Mutating a minibinder against the copper chaperone PCu(A)C

The target is the copper chaperone PCu(A)C from a Rhodocyclaceae bacterium, possibly a single domain of it. The binder is an 82-residue minibinder.

Target sequence: MSFRSHWQGLAASLLLMATAQAAHADVLAIRDAYVREMPPVARNTAAFLVLANPGQAAVTVVGASTPAAARAELHDHLRDGEVMRMRRVESVEVPAGGEVRFAPGGLHVMLMDLAAPLRAGQVVAIDLVLADGQHVTVQAPVRPMATMGMPPAAGGGHGDMRH

Starting binder: QPDYRLSLGETVPLFDGYDDAIYSARIIGVDEGELDQDNPDAIVTVEFSRVDDDGVETVTRRMTLRSFKEFLREFAAMFPAQ

Predicted structure:
């Protein structure tokens, strides 16, 4: 008579796994992602992006990783007396229906000990880990450190040029 | 934001706080004419340096003066001075 209880337990586990995978696909929208191109002699850089949460519940990011660097961490700038310090933060919450901006001087994904210099035109894959164990993959273009001519055109109606 | 007014050969320290290396940058050349702080479209040659226990590593990049100053501002925002 225990045969039926084993079967019901397996079915519940499978349904739970399936729903978790489906939720991952729709959890966060990523906008304006980029990695800062640094001089080739540099061993560290940062990624910036906007995390948008179209859902009805808050989403919490608790970690990051990338094959481009030995370590990736969530960091922010904190005032400690008269000194500004970068500090690892354990999590970043994105409110339901809201968004959080990662920008120079604030929140960022710190990429430490780069496997190789990153060049403009490359796209860096960054994996964000959510508090519920889901993952979100970000495709972040490497933004050029410098231009040789005319400044970039003013924004075309998308991305980081909007307020 | 800092207003960078830079001389040819002037070394700008770049401190990132994540390793023991000393980074710096400097303008070592200008493509045409003389370096003019009020000409943001001038093409400059910038030397970037890393100094660590193993020695000195350098690389050069040509860029507009505007782009170099924008890089310096973004670097300072990413890595605030201690």
């Amino acid at each position: 008579m225990s045969f039926r209880s084993h079967w019901q337990g397996l079915a519940a586990s499978l349904l739970l796994m399936a729903t978790a995978q489906a939720a991952h696909a729709d959890v966060l929208a990523i906008r304006d992602a980029y990695v800062r191109e640094m001089p080739p002699v540099a061993r560290n850089t940062a990624a910036f992006l906007v995390l948008a949460n179209p859902g009805q519940a808050a989403v919490t990011v608790v970690g990051a990783s990338t094959p481009a660097a030995a370590r990736a961490e969530l960091h922010d700038h904190l005032r400690d007396g008269e000194v500004m310090r970068m500090r690892r933060v354990e999590s970043v919450e994105v409110p339901a229906g809201g968004e959080v901006r990662f920008a120079p001087g604030g929140l960022h994904v710190m990429l430490m000990d780069l496997a190789a210099p990153l060049r403009a035109g490359q796209v860096v894959a960054i994996d964000l880990v959510l508090a519920d164990g889901q993952h979100v993959t970000v495709q972040a273009p490497v933004r050029p450190m410098a231009t040789m001519g005319m400044p970039p055109a003013a924004g075309g109606g998308h991305g980081d040029m909007r307020h | 934001q800092p207003d960078y007014r830079l001389s040819l050969g002037e070394t700008v320290p770049l401190f990132d706080g994540y390793d023991d290396a000393i980074y710096s940058a400097r303008i070592i050349g200008v493509d045409e004419g003389e370096l003019d702080q009020d000409n943001p479209d001038a093409i400059v040659t910038v030397e970037f340096s890393r100094v660590d226990d193993d020695g000195v590593e350098t690389v050069t990049r040509r860029m507009t003066l505007r782009s170099f100053k924008e890089f310096l501002r973004e670097f300072a925002a990413m890595f605030p001075a201690q």

The site on the target includes the stretch from Y34 to F48, where charged R36, E37 and R43 flank a nonpolar loop, M38 to A42. Target H77, M84, M86, P104, M110 and the loop from M145 to G149 extend this surface. All structures and binding outcomes here come from computation, not measurement. Each mutant is compared with the template, meaning the best design so far.

1. T64E is predicted to reduce affinity. In binder strand 3, T64 makes a backbone-to-backbone hydrogen bond with target T147. E64 loses that bond and lies against target G149. Threonine favors extended strands, so it may hold the backbone in position for this pairing.

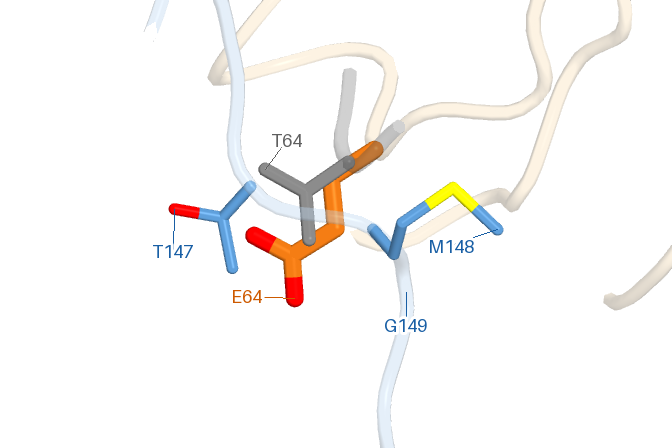
T64E beside target T147, M148 and G149, with the old side chain gray, the new one orange and target residues blue. In every panel, a dashed line is a polar contact in that particular model; the text follows the consensus of the predictions, so the two can differ.

2. The R50S mutant binds worse in the model. R50, in binder strand 2, rests on target V41 and R43 despite sharing the latter's charge. Serine reaches only V41. Binder D19 gains a hydrogen bond to target N44, but binder E57 loses its salt bridge to target R43. The long arginine may organize this patch well enough to offset the repulsion.

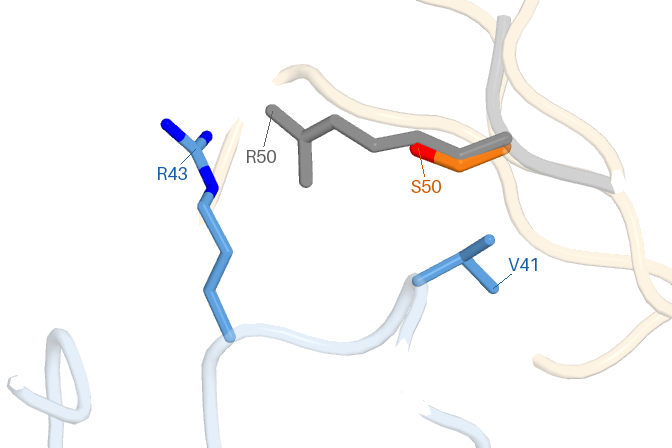
R50S with target V41 and R43.

3. Against the target, D16N is predicted to perform worse than the template. Binder loop residue D16 hydrogen-bonds to target N44, which the neutral asparagine only grazes. Binder F71 also loses target M38, and binder E74 loses its hydrogen bond to target Y34 and its packing against R36. The carboxylate may be the better acceptor here.

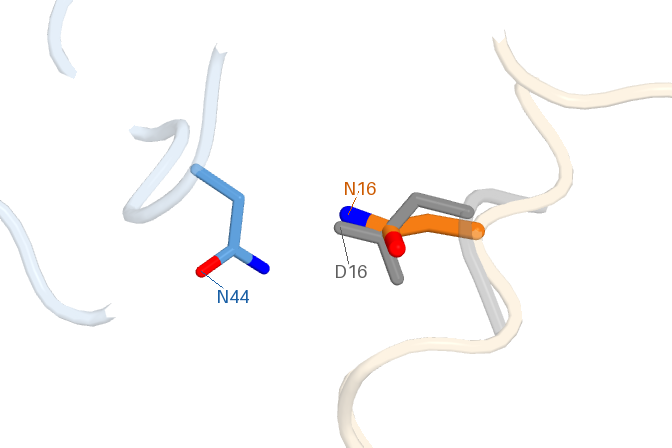
D16N with target N44.

4. R62D is computed to be an affinity-reducing mutation. R62, in binder strand 3, lies against target M148, while aspartate hardly reaches it. Arginine's long aliphatic stem probably suits the methionine better than a short acid does.

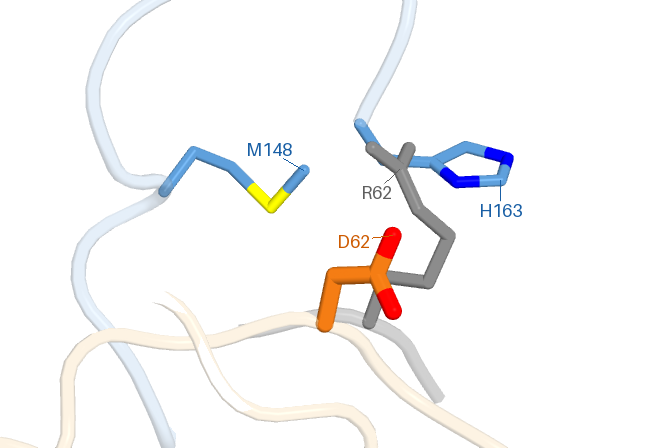
R62D with target M148 and H163.

5. With F48M, predicted binding is far worse. Binder F48, in strand 2, sits against target P39 and M145. The mutant cannot be placed reliably on the target, so its contacts are unknown. A rigid aromatic face plausibly supports the proline and methionine better than a flexible chain.

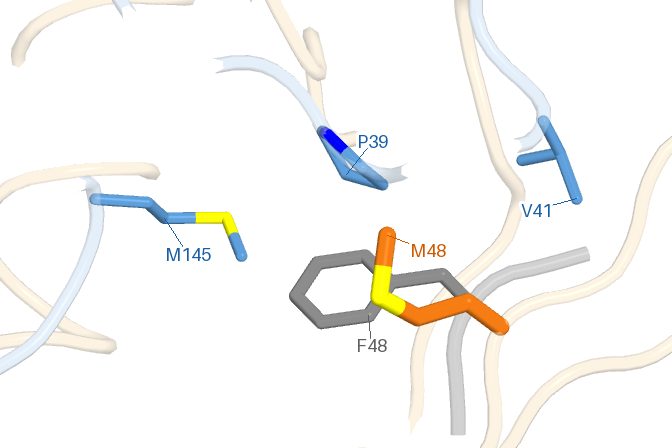
F48M laid onto the earlier design's pose, with target P39, V41 and M145.

6. R62E falls short of the template in the model. The contact of binder R62 with target M148 disappears, and glutamate finds no lasting partner. Binder R61 and M78 lose target M145 and T45, respectively, while binder D19 and P80 gain target N44 and M86. Both acids fare worse here, which could reflect lost packing or reversed charge.

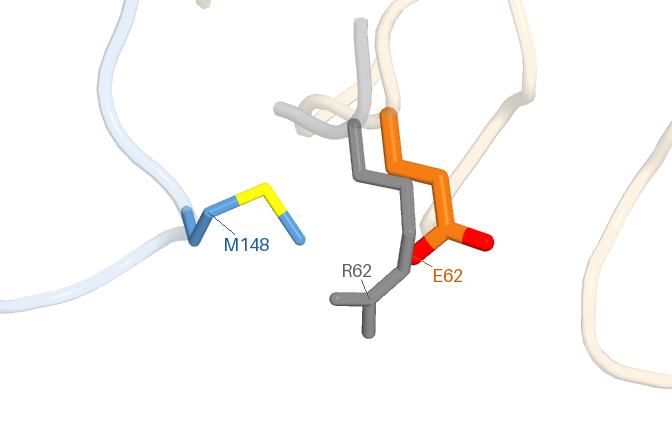
R62E with target M148.

7. F75L is predicted to enhance affinity and enters the template. Both side chains, in binder helix 1, touch target M38. Binder F15 now also reaches M38, binder M78 reaches target P104, and the binder G17 backbone replaces D16 in bonding to target N44. Hydrogen bonds from binder Y18 to target H75 and binder A77 to target H77 are lost. The smaller leucine may let its neighbors settle around M38.

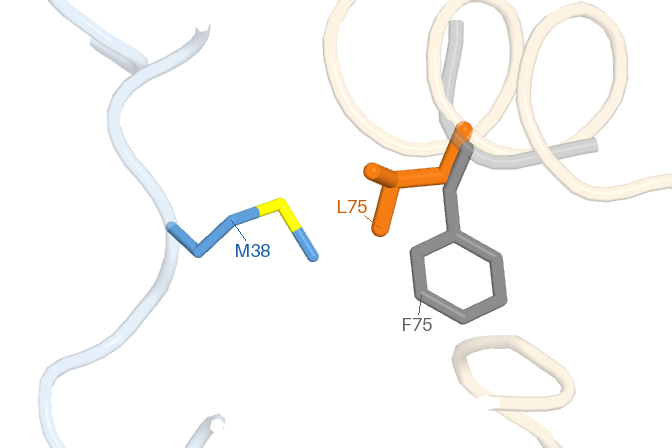
F75L with target M38.

8. The double mutant R50F and R66Y is expected to bind far worse. In the template, binder R50 contacts target V41 and R43, while binder R66, in helix 1, has no consistent partner. No trustworthy pose emerges for the mutant. Losing R50 is a plausible cause given R50S, but the two mutations cannot be separated.

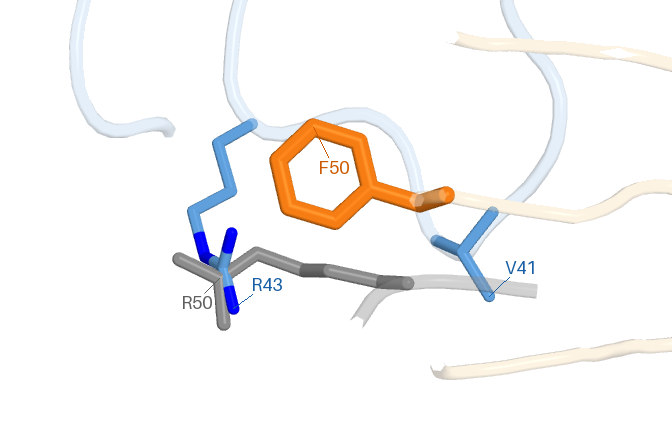
R50F with target V41 and R43.

9. M78S performs far worse than the template in the prediction. M78, in binder helix 1, nestles against target R36, F48 and P104. Serine keeps the backbone hydrogen bond to target H77 but trades the packing for a hydrogen bond to R36. Binder I43 also loses target M148, and binder F48 and R61 lose target M145. Nonpolar bulk here seems to help seat the wider interface.

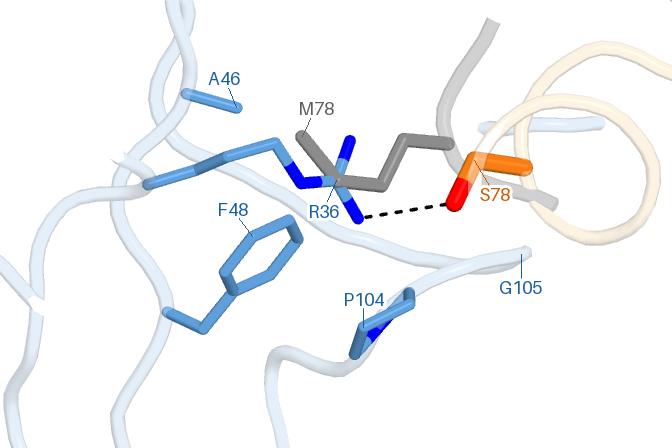
M78S with target R36, A46, F48, P104 and G105.

10. E74N sharply reduces computed affinity. E74, in binder helix 1, forms a salt bridge with target R36, which the shorter, neutral asparagine cannot make. The mutant's placement is uncertain, so the missing charge pair is only a likely explanation.

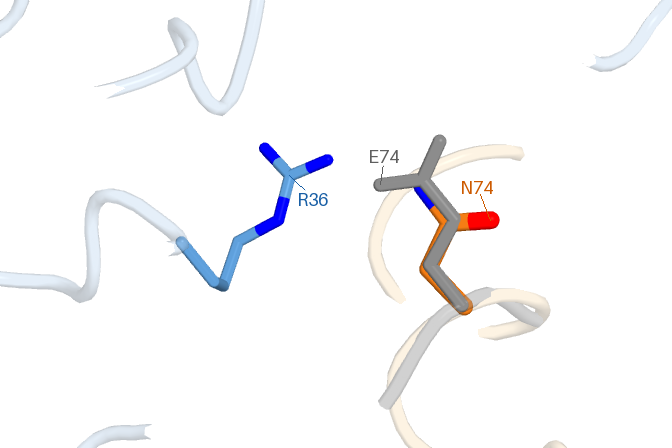
E74N laid onto the earlier design's pose, with target R36.

11. The V59S mutant binds better in the model and becomes the template, retaining F75L. V59, in binder strand 3, touches target P40 and V41. Serine keeps only P40, and binder R61 loses its own contact with that proline. These contacts do not explain the gain.

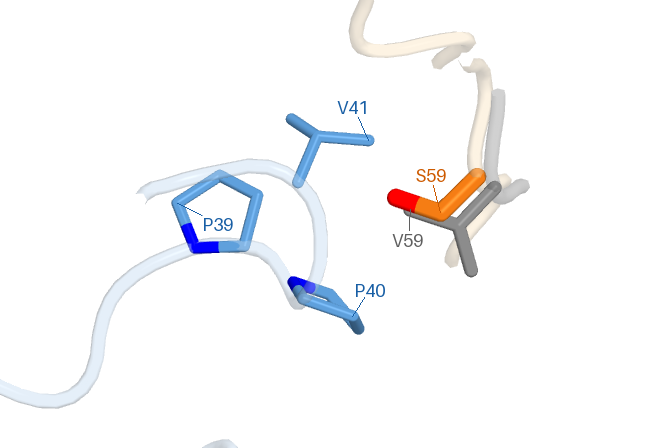
V59S with target P39, P40 and V41.

12. R61L is predicted to perform worse than the template. R61, in binder strand 3, forms a salt bridge with target E37 and leans on target M145. Leucine preserves only the methionine contact, suggesting that the charge pair matters.

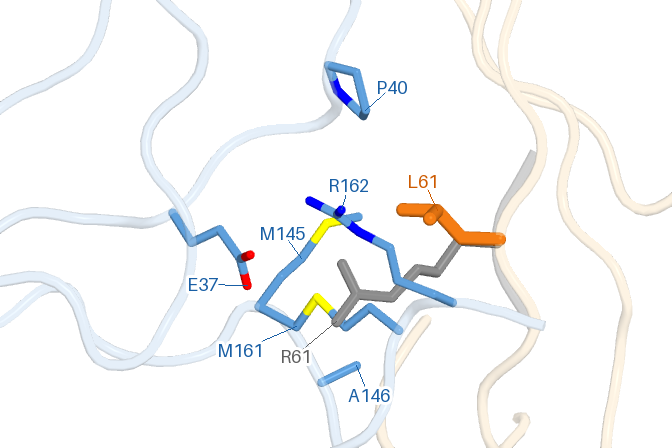
R61L with target residues including E37, P40, M145 and A146.

13. S59D is computed to be about affinity-neutral, and the template keeps serine. Either binder residue touches target P40. Binder Y18 gains target H75, while binder E57 loses target V41. The position appears to tolerate a small polar side chain, neutral or acidic.

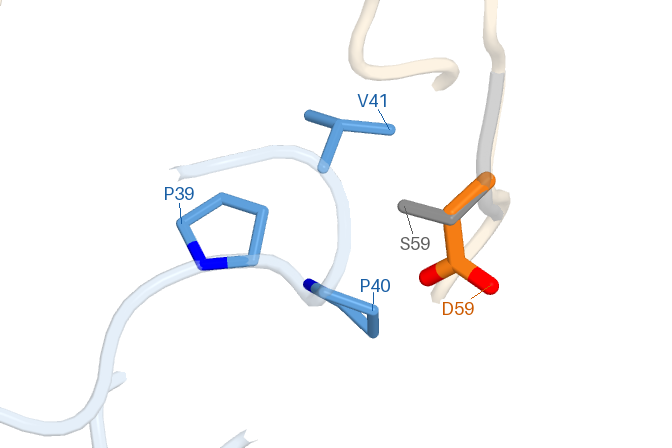
S59D with target P39, P40 and V41.

14. With R61Y, modelled binding is worse. The binder's tyrosine lies against target P40 and M145 but gives up the salt bridge to target E37. Further along the strand, binder R62 loses target M148, and binder T64 loses its backbone bond to target T147. As with leucine, packing apparently does not replace the charge.

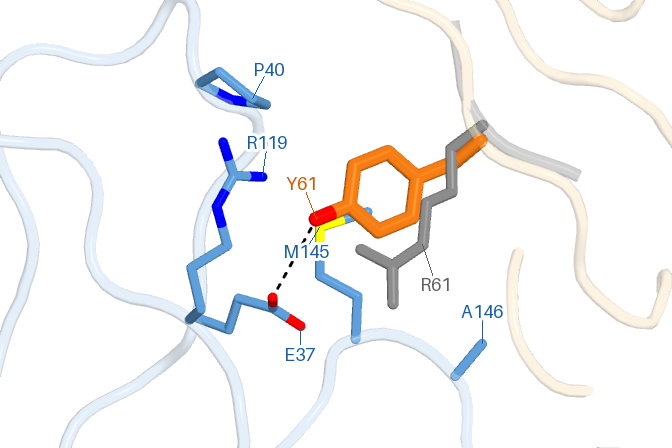
R61Y with target residues including E37, P40, M145 and A146.

15. Together, F15Y and M78I are predicted to outperform the template, and both are carried forward. In the binder loop, Y15 keeps the phenylalanine's contact with target M38 and adds target A42. Binder I78, like methionine, meets target R36, F48 and P104 and bonds through its backbone to H77. Binder F79 gains target T45. Slightly broader packing may explain the result, but neither mutation can be credited alone.

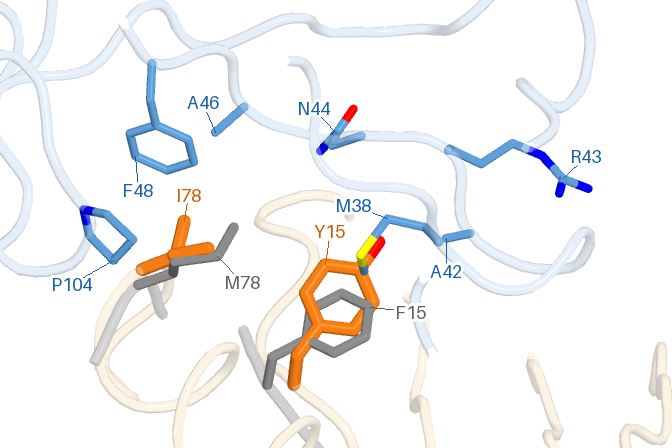
M78I and F15Y with target residues including M38, A42, F48 and P104.

16. Combining R50S and T64I greatly reduces predicted affinity. In the template, binder R50 rests on target V41 and R43, while binder T64 pairs with the target T147 backbone and touches M148. The mutant yields no dependable pose. R50S was unfavorable alone in an earlier template, but the share due to T64I is unknown.

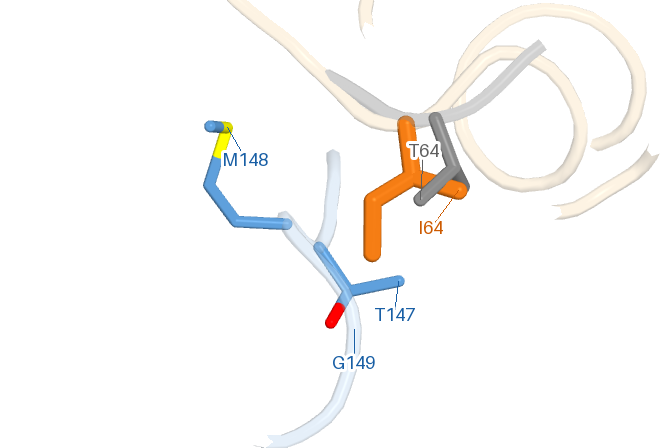
T64I laid onto the earlier design's pose, with target T147, M148 and G149.

The best design is mutant 15, carrying F15Y, V59S, F75L and M78I. It is predicted to bind far better than the starting binder, and its interface is modelled with confidence.

Final binder: QPDYRLSLGETVPLYDGYDDAIYSARIIGVDEGELDQDNPDAIVTVEFSRVDDDGVETSTRRMTLRSFKEFLRELAAIFPAQ

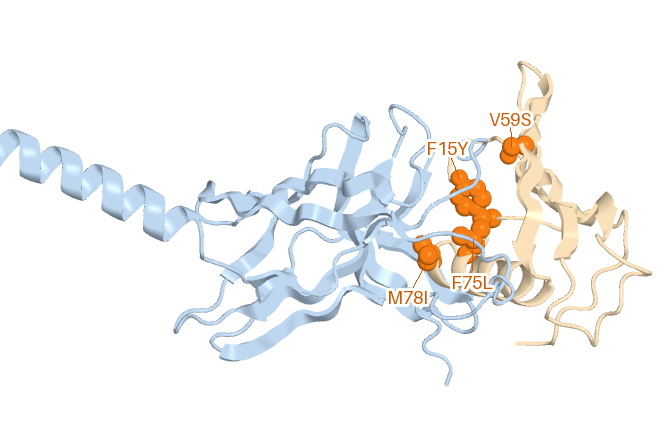
The final complex, with the target pale blue, the binder pale orange and side chains that differ from the start as orange spheres.

The predictions favor a binder that covers this target's methionines and prolines with nonpolar side chains and pairs with the charges beside them. For packing, that means an aromatic ring at binder 48 against target P39 and M145, and isoleucine or methionine at binder 78 against target R36, F48 and P104. Around target M38, they favor leucine over phenylalanine at binder 75, with binder Y15 supported only in combination with I78. For charge, they favor binder E74 opposite target R36 and binder R61 opposite target E37.

Along the binder strands, the predictions favor keeping arginine at 50 and 62, threonine at 64 for backbone pairing with target T147, and a small polar residue at 59. They argue against acids at binder 62 or 64, serine at 50 or 78, methionine at 48, and removing either the R61 or the E74 salt bridge.